Target, the 8-oxo-dGTP diphosphatase of Candidatus Komeilibacteria (possibly one domain of it): MIEHETAQIGQKALILRNGKCLVLEGAAQPGTWDLPGGRINQGENPETALHRELQEELGIKKCTVGETFFYDLWYRPNKTTICLVASFVDIDREDFLMSHEHLQYAWITKEELKNYEFFTPIMSTMIQRAFEYHESKNNGN

Starting antibody Fv: VH: EVQLVQSGAEVKKPGSSVKVSCKASGYTDTSNVIHWVRQAPGQGLEWIGYISLKKGFAKYAQKFQGRVTLTSDKSTSTAYMELSSLRSEDTAVYYCARISGTKRGFDVWGQGTTVTVSS VL: DIQMTQSPSSLSASVGDRVTITCRASEHVDDFVSWYQQKPGKVPKLLIYNAKKLAEGVPSRFSGSGSGTDFTLTISSLQPEDVATYYCQHRFDVPFTFGQGTRLEIK

In silico complex, binder last:
């Protein structure tokens, strides 16, 4: 019998500006960082869900959600598997209104990425690939 | 370089309060959170809570909820731990600690502040 | 809350012995586990972070292993200066609880 995977969907926003990526420090795990975003509610449209999360976490009212860039499965023993799905997001403002779920934000460079611990190494991989993608686009690739 | 320097030893009576300070120097963008840990004589390490120096947000272990208040003064990079309704079992060394940006464990510790609660 | 249970609570060993201390988390904590050494009268010192990574300046006879719920600190050849109490700690979710400690002595 073929057994199929099940997962909740966690969407992440890759927000890159001026060679830096936006990351958030979690209040439940100080010292551990995350990308903006969150889980899709049952029956919720994915783009609507990502807009909702960005407004809740950062107070962002206007953004443009790009196509899916990266996904992977975050297997968690004794917890629901999360399919992490990342898209590039363009924002119009950087004067964020942070929720209490996060202690602070940071704009990090590709070189600084090694200084940050994420909830899963999948997020480090997404961010690394996001920097590489932007570098190839800027070089006319 | 990051250092944590704590206020001096305190002797207190049961029912009173104590306030311990922890001054941070050499701060980096990747860490402005101060953790508090205590150790009763002959006992192990016990996590109390943390405070963000930048935001003033604090979280506490449930055991200390209602008796501990963590505060900060961003202008002096100082965290404070206030413990109220002191009991003899609160006699301990109280440490502040932090994670430096690249180490990912409590790699910087204050020197400790001894609080003695006796009649 | 996630509890960390260390074993043994104390042990005695001879110089040169291989020493193993274990730590079990009540829930899966990935590799977000640190090990600390505390000598009498001193502040704790970070030995191992992220389960396996050796902190700066720590002798190579110290090593860590494990992932998920079961973690081990190993001293490959015990030295006299290793007399201390050892603690594990998780950083998976607040509260960042410690194990109860393992007191290590030389025979």
């Amino acid at each position: 019998m073929i057994e199929h995977e099940t997962a909740q969907i966690g969407q992440k926003a890759l927000i890159l500006r001026n060679g830096k990526c936006l990351v958030l420090e979690g209040a439940a795990q100080p010292g551990t960082w995350d990308l903006p975003g969150g889980r899709i509610n049952q029956g919720e449209n994915p783009e609507t869900a990502l807009h909702r999360e960005l407004q809740e976490e950062l107070g962002i009212k206007k953004c443009t959600v790009g196509e899916t860039f990266f996904y992977d499965l975050w297997y968690r023993p004794n917890k629901t598997t999360i399919c992490l799905v990342a898209s590039f997001v363009d924002i119009d403002r950087e004067d964020f209104l942070m929720s209490h779920e996060h202690l602070q934000y940071a704009w990090i460079t590709k070189e600084e990425l090694k200084n940050y611990e994420f909830f899963t190494p999948i997020m480090s991989t997404m961010i690394q690939r996001a920097f590489e993608y932007h570098e190839s686009k800027n070089n006319g690739n | 370089e990051v250092q944590l320097v704590q206020s001096g030893a305190e002797v207190k009576k049961p029912g009173s309060s104590v306030k311990v300070s922890c001054k941070a120097s050499g701060y980096t963008d990747t860490s402005n959170v101060i953790h508090w840990v205590r150790q009763a004589p002959g006992q192990g390490l016990e996590w109390i809570g943390y405070i963000s120096l930048k935001k003033g947000f604090a979280k506490y272990a449930q055991k200390f909820q209602g008796r501990v208040t963590l505060t900060s003064d961003k202008s002096t990079s100082t965290a404070y731990m206030e413990l109220s309704s002191l009991r003899s079992e609160d006699t301990a060394v109280y440490y502040c600690a932090r994670i430096s940006g690249t180490k990912r464990g409590f790699d910087v510790w204050g020197q400790g502040t001894t609080v003695t609660v006796s009649s | 809350d996630i509890q960390m249970t260390q074993s043994p609570s104390s042990l005695s060993a001879s110089v040169g012995d291989r020493v193993t201390i274990t730590c079990r988390a009540s829930e899966h904590v990935d590799d977000f586990v640190s090990w600390y050494q505390q000598k009498p009268g001193k502040v704790p010192k970070l030995l191992i972070y992220n389960a396996k990574k050796l902190a700066e300046g720590v002798p190579s006879r110290f090593s860590g292993s494990g992932s998920g719920t079961d973690f081990t600190l190993t001293i490959s050849s015990l030295q006299p200066e290793d007399v201390a109490t050892y603690y594990c700690q998780h950083r998976f979710d607040v509260p960042f609880t410690f194990g109860q400690g393992t007191r290590l002595e030389i025979k």

The site consisted mostly of loops, around Ala27 to Pro30, Pro77, His100 and Glu117, with Glu25, Leu103 and Gln104 on strands and Asn115 in a helix. The prefixes H: and L: mark the antibody's heavy and light chains, unprefixed residues are the target's, and numbering is sequential along each chain. Every structure and outcome here was computed, and none was tested experimentally.

## Step 1: H:R104D

H:Arg104 in CDR-H3, which lay against Glu117, became aspartate. The variant was predicted to bind far less tightly than the starting design, which remained the running best. No reliable pose emerged. A negative charge beside Glu117 was probably repelled.

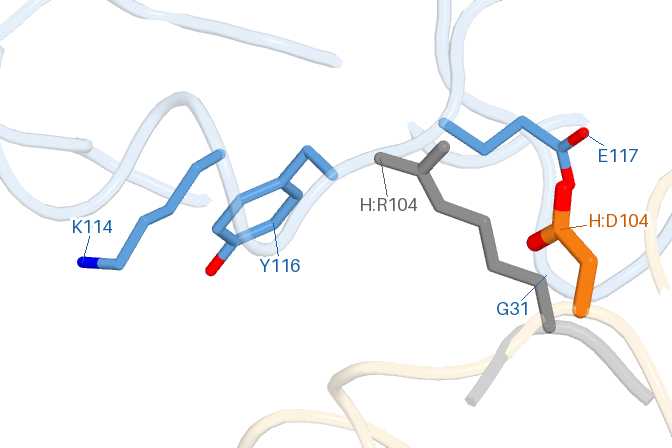
H:R104D overlaid on the earlier pose near Lys114, Tyr116 and Glu117, with the old side chain gray, the new one orange and target residues blue. In every panel, a dashed line is a polar contact in that particular model; the text counts only contacts that most of the models share.

## Step 2: H:V33N and L:F92Y

H:Val33 in CDR-H1 rested on Pro30, and L:Phe92 in CDR-L3 hydrogen-bonded to Gln29 through its backbone. With asparagine and tyrosine in their places, the variant performed better in the model and became the running best.

H:Asn33 now hydrogen-bonded to Glu25 and L:Tyr92 to Lys79, while H:His35 lost contact with Pro30. The added amide and hydroxyl plausibly suited these charged partners, but neither replacement could be credited alone.

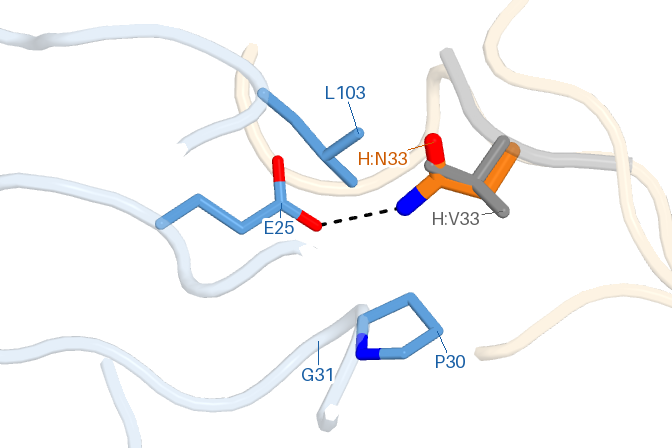
H:V33N with Glu25, Pro30, Gly31 and Leu103.

## Step 3: H:K55L and H:F57L

In CDR-H2, H:Lys55 and H:Phe57 both touched Leu103, and the lysine also hydrogen-bonded to the backbone of Ser99 and His102. Changing both to leucine gave a much worse predicted binder, and the pair was dropped.

The leucines still met Leu103, and H:His35 returned to Pro30. However, leucine's side chain cannot donate hydrogen bonds, and losing those to the target backbone was a likely cost.

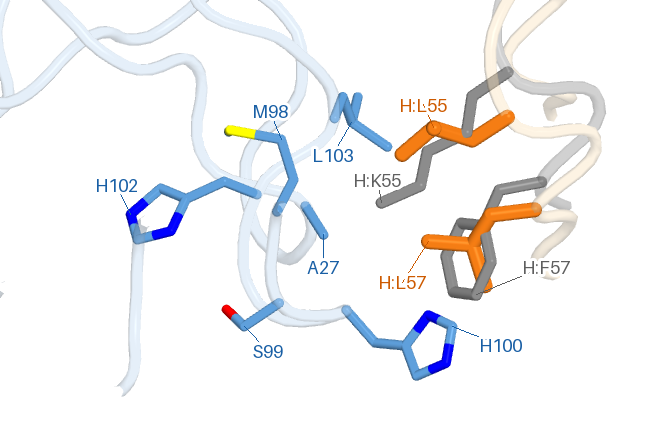
H:K55L and H:F57L with Ser99, His100, His102 and Leu103.

## Step 4: L:R91N

L:Arg91 in CDR-L3 formed a salt bridge with Glu117. For asparagine here, the computed verdict was unfavorable, and the arginine stayed.

L:Asn91 made no lasting target contact. H:Arg104 took over the salt bridge and bonded to the Phe118 backbone, and L:His28 bonded to the Pro77 backbone. Meanwhile L:Phe32 left Glu117 and L:Phe96 left Gln29, so the gains apparently fell short of the losses.

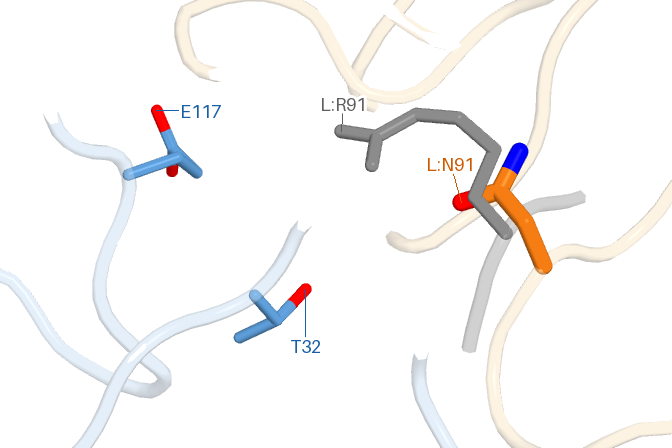
L:R91N with Thr32 and Glu117.

## Step 5: H:Y50S and H:F57S

H:Tyr50 in CDR-H2 hydrogen-bonded to the Ala27 backbone and packed against Pro30 and Leu103, which H:Phe57 also touched. The double serine variant was predicted to bind far less tightly than the running best and was discarded.

It could not be placed with confidence. Serines were probably too small to cover this nonpolar patch, although the loss could not be divided between them.

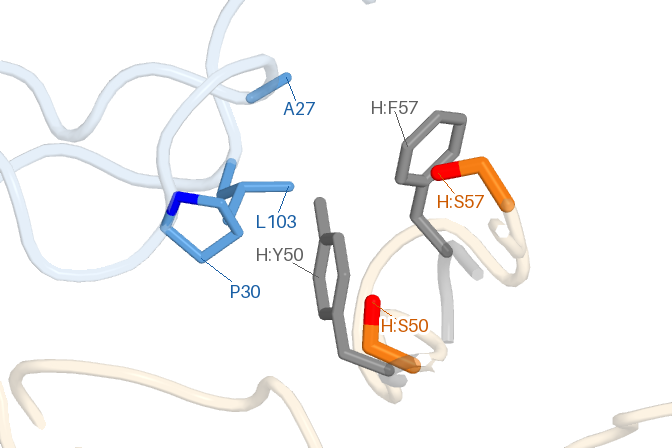
H:Y50S and H:F57S with Ala27, Pro30 and Leu103.

## Step 6: L:R91L

L:Arg91, the salt-bridge partner of Glu117, was next replaced by leucine. This variant was modelled on par with the running best, which was kept.

L:Leu91 had no persistent target contact. As in step 4, H:Arg104 engaged Glu117 and the Phe118 backbone, and the same light-chain packing was lost; this time H:Asn33 also reached Pro30. The L:Arg91 salt bridge therefore seemed dispensable, perhaps because another arginine could stand in. The contacts did not clearly explain why leucine fared better than asparagine.

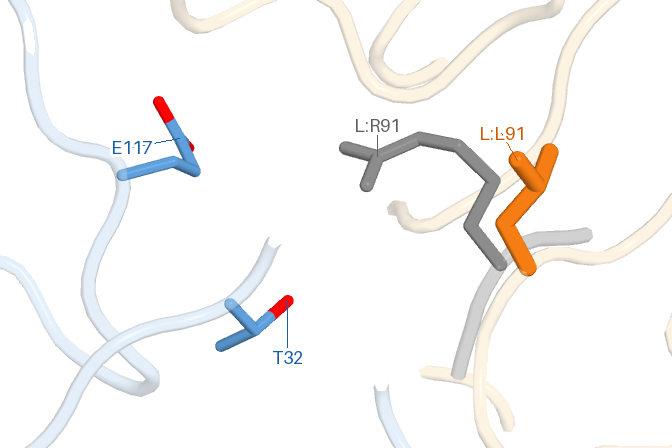
L:R91L with Thr32 and Glu117.

## Step 7: H:D29N and H:N33D

In CDR-H1, H:Asp29 grazed Gln104 and H:Asn33 hydrogen-bonded to Glu25. Swapping the two residue types produced a far worse predicted binder, which was set aside.

No dependable pose was found. Aspartate at H:33 would face Glu25 with a like charge and no donor, a plausible cause, though H:D29N may have contributed.

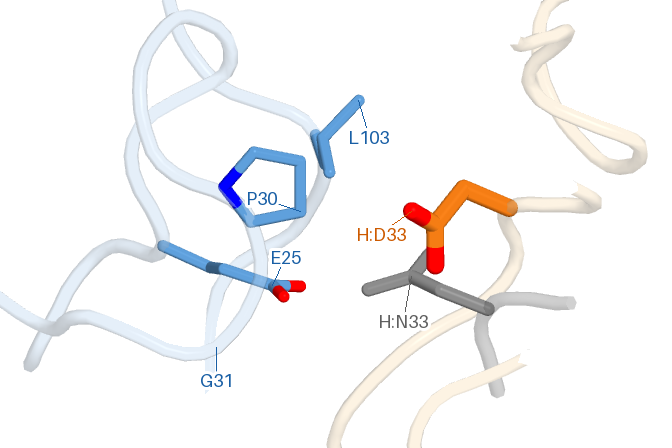
H:N33D with Glu25, Pro30, Gly31 and Leu103.

## Step 8: H:S52K and L:D93N

H:Ser52 in CDR-H2 brushed Leu103, and L:Asp93 in CDR-L3 lay against Ala28. With lysine and asparagine there, the computed verdict was strongly unfavorable, and neither was kept.

The model settled on no convincing complex. A long, charged lysine may have crowded Leu103, but its effect was not separated from that of L:D93N.

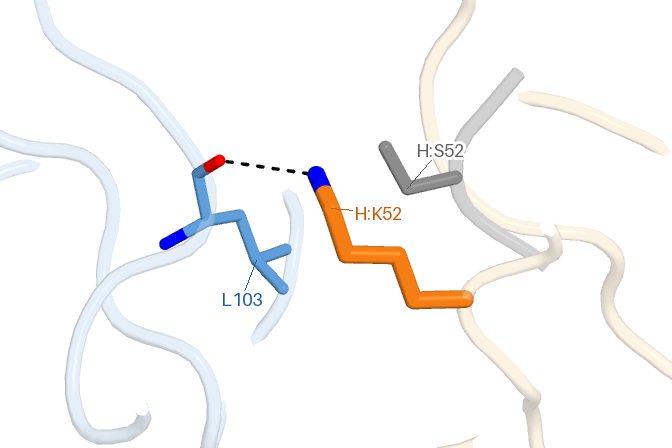
H:S52K with Leu103.

## Step 9: H:N32T and L:F32S

H:Asn32 in CDR-H1 only skimmed Gln104, while L:Phe32 in CDR-L1 packed against Glu117 and Phe119. The variant with threonine and serine, respectively, was predicted to bind less tightly, leaving the running best unchanged.

Neither new residue held a target contact. H:Phe57 picked up Ala27, and L:Phe96 lost Gln29. Removing the aromatic surface at L:32 was the likelier cause, though it was not tested alone.

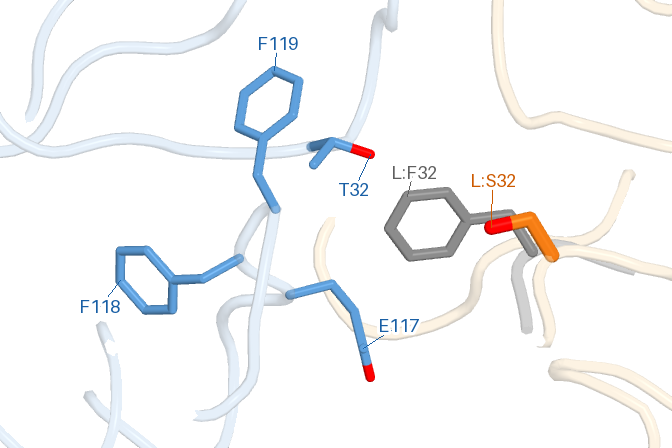
L:F32S with Thr32, Glu117, Phe118 and Phe119.

## Step 10: H:N33I and H:R104K

H:Asn33 bonded to Glu25, while H:Arg104 bonded to the Tyr116 backbone and lay against Glu117. With isoleucine and lysine in their places, predicted performance fell far below the running best, and both were rejected.

No trustworthy pose remained. Isoleucine could not hydrogen-bond to Glu25, and lysine kept the charge but lacked arginine's flat, multi-donor tip. Either could have mattered.

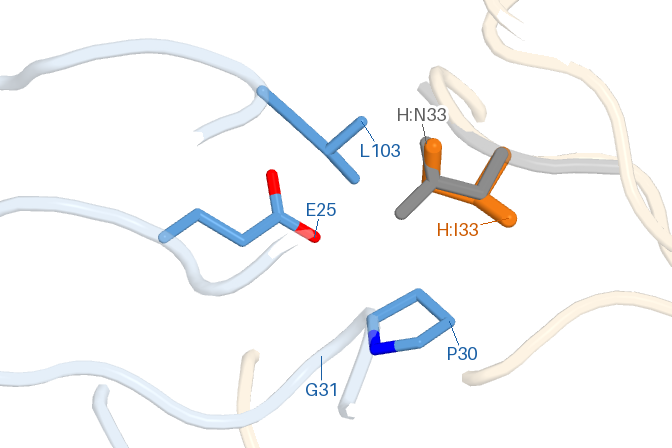
H:N33I overlaid on the earlier pose near Glu25, Pro30 and Leu103.

## Step 11: H:N32E and H:T102N

H:Asn32, at the fringe of Gln104, became glutamate, and H:Thr102 in CDR-H3, resting on Asn115, became asparagine. Predicted binding was essentially unchanged, and the running best stood.

Both new residues kept the old contacts, and H:Ser31 gained a hydrogen bond to Glu25. These positions appeared to tolerate other polar side chains.

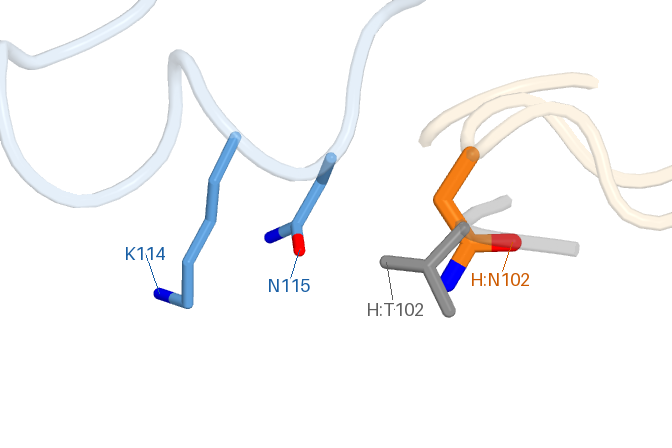
H:T102N with Lys114 and Asn115.

## Step 12: H:S52V and H:R104P

Valine replaced H:Ser52 at the edge of Leu103, and proline replaced H:Arg104 against Tyr116 and Glu117. The computed verdict was heavily unfavorable, so neither went forward.

The pose was again uncertain. Proline would remove arginine's hydrogen bonding and could distort CDR-H3, while a branched valine might have crowded Leu103.

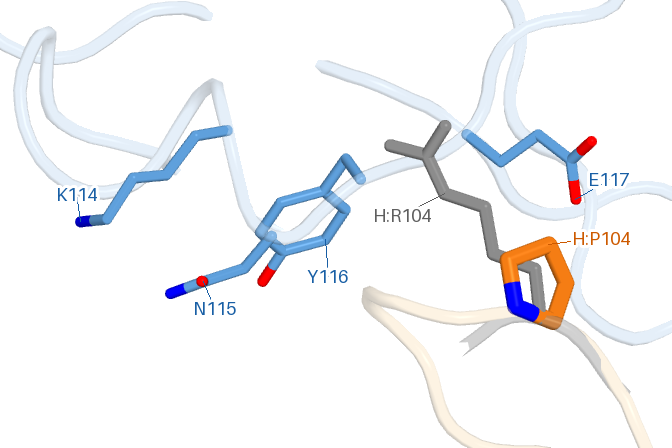
H:R104P overlaid on the earlier pose near Asn115, Tyr116 and Glu117.

## Step 13: H:F57L

H:Phe57, which touched Leu103, became leucine, this time with H:Lys55 intact. The variant was predicted to bind more tightly and became the running best.

H:Leu57 packed against His100 as well as Leu103, and H:Ser52 closed onto Leu103. The smaller nonpolar side chain probably allowed a snugger fit. This result also pointed to H:K55L as the damaging replacement in step 3.

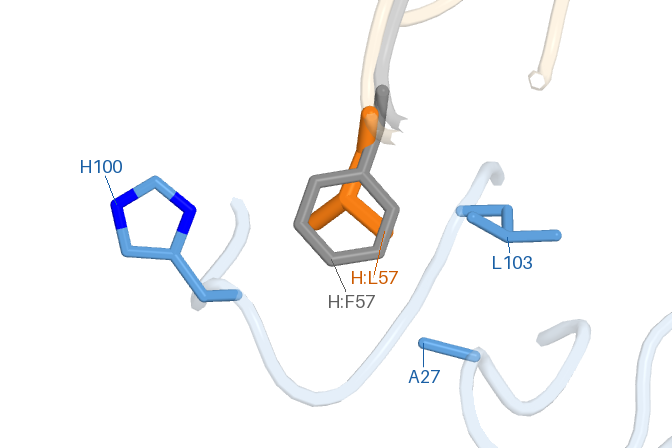
H:F57L with Ala27, His100 and Leu103.

## Step 14: L:F96W

L:Phe96 in CDR-L3, which sat against Pro30, became tryptophan. The variant outperformed the running best in the model and was carried forward.

L:Trp96 kept the Pro30 contact, while H:Thr30 lost its contact with Tyr116. Proline packs well against aromatic faces, so the broader ring may have helped, though no new contact accounted for the gain.

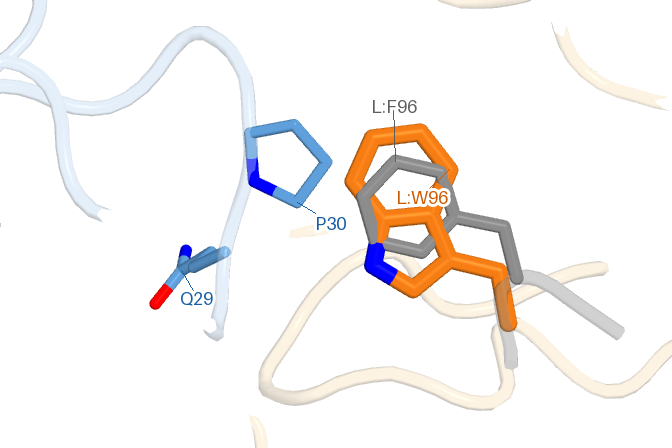
L:F96W with Gln29 and Pro30.

## The final design

The best design carried H:V33N, H:F57L, L:F92Y and L:F96W. It had a confidently modelled interface and was predicted to bind far better than the start.

Final sequence: VH: EVQLVQSGAEVKKPGSSVKVSCKASGYTDTSNNIHWVRQAPGQGLEWIGYISLKKGLAKYAQKFQGRVTLTSDKSTSTAYMELSSLRSEDTAVYYCARISGTKRGFDVWGQGTTVTVSS VL: DIQMTQSPSSLSASVGDRVTITCRASEHVDDFVSWYQQKPGKVPKLLIYNAKKLAEGVPSRFSGSGSGTDFTLTISSLQPEDVATYYCQHRYDVPWTFGQGTRLEIK

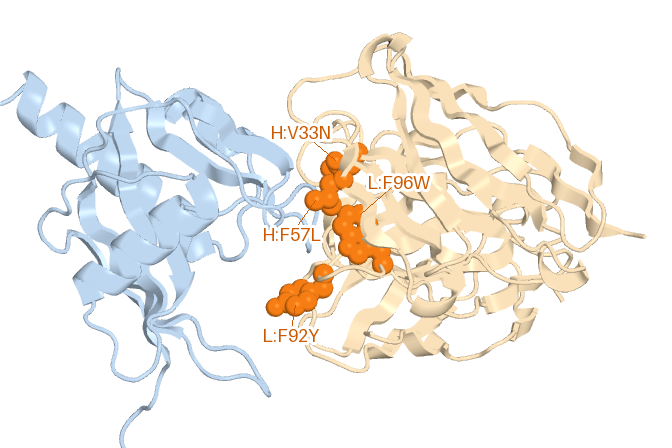
The final complex, with the target pale blue, the binder pale orange and side chains that differ from the start as orange spheres.

## What the target wanted

The predictions favored nonpolar cover over Pro30 and Leu103, supplied by H:Tyr50, leucine at H:57 and tryptophan at L:96. They also favored hydrogen-bond donors: H:Lys55 for the backbone of Ser99 and His102, and H:Asn33 for Glu25. H:Asn33 arrived together with L:Tyr92, whose Lys79 bond did not persist in the final model. Backbone hydrogen bonds from L:Arg91 to Gln29 and from L:Val94 to Ala28 helped hold the central loop.

Around Glu117, the predictions favored an aromatic at L:32 and arginine at H:104. Every variant lacking H:Arg104 fared far worse, although it was not among the final model's contacts. L:91 tolerated leucine but lost ground with asparagine, and H:32 and H:102 accepted a pair of polar replacements.

The predictions argued against an acid facing Glu117 and against leucine at H:55. Less firmly, because those replacements came in pairs, they argued against an acid facing Glu25, larger residues at H:52, and serine in place of the rings at H:50, H:57 and L:32.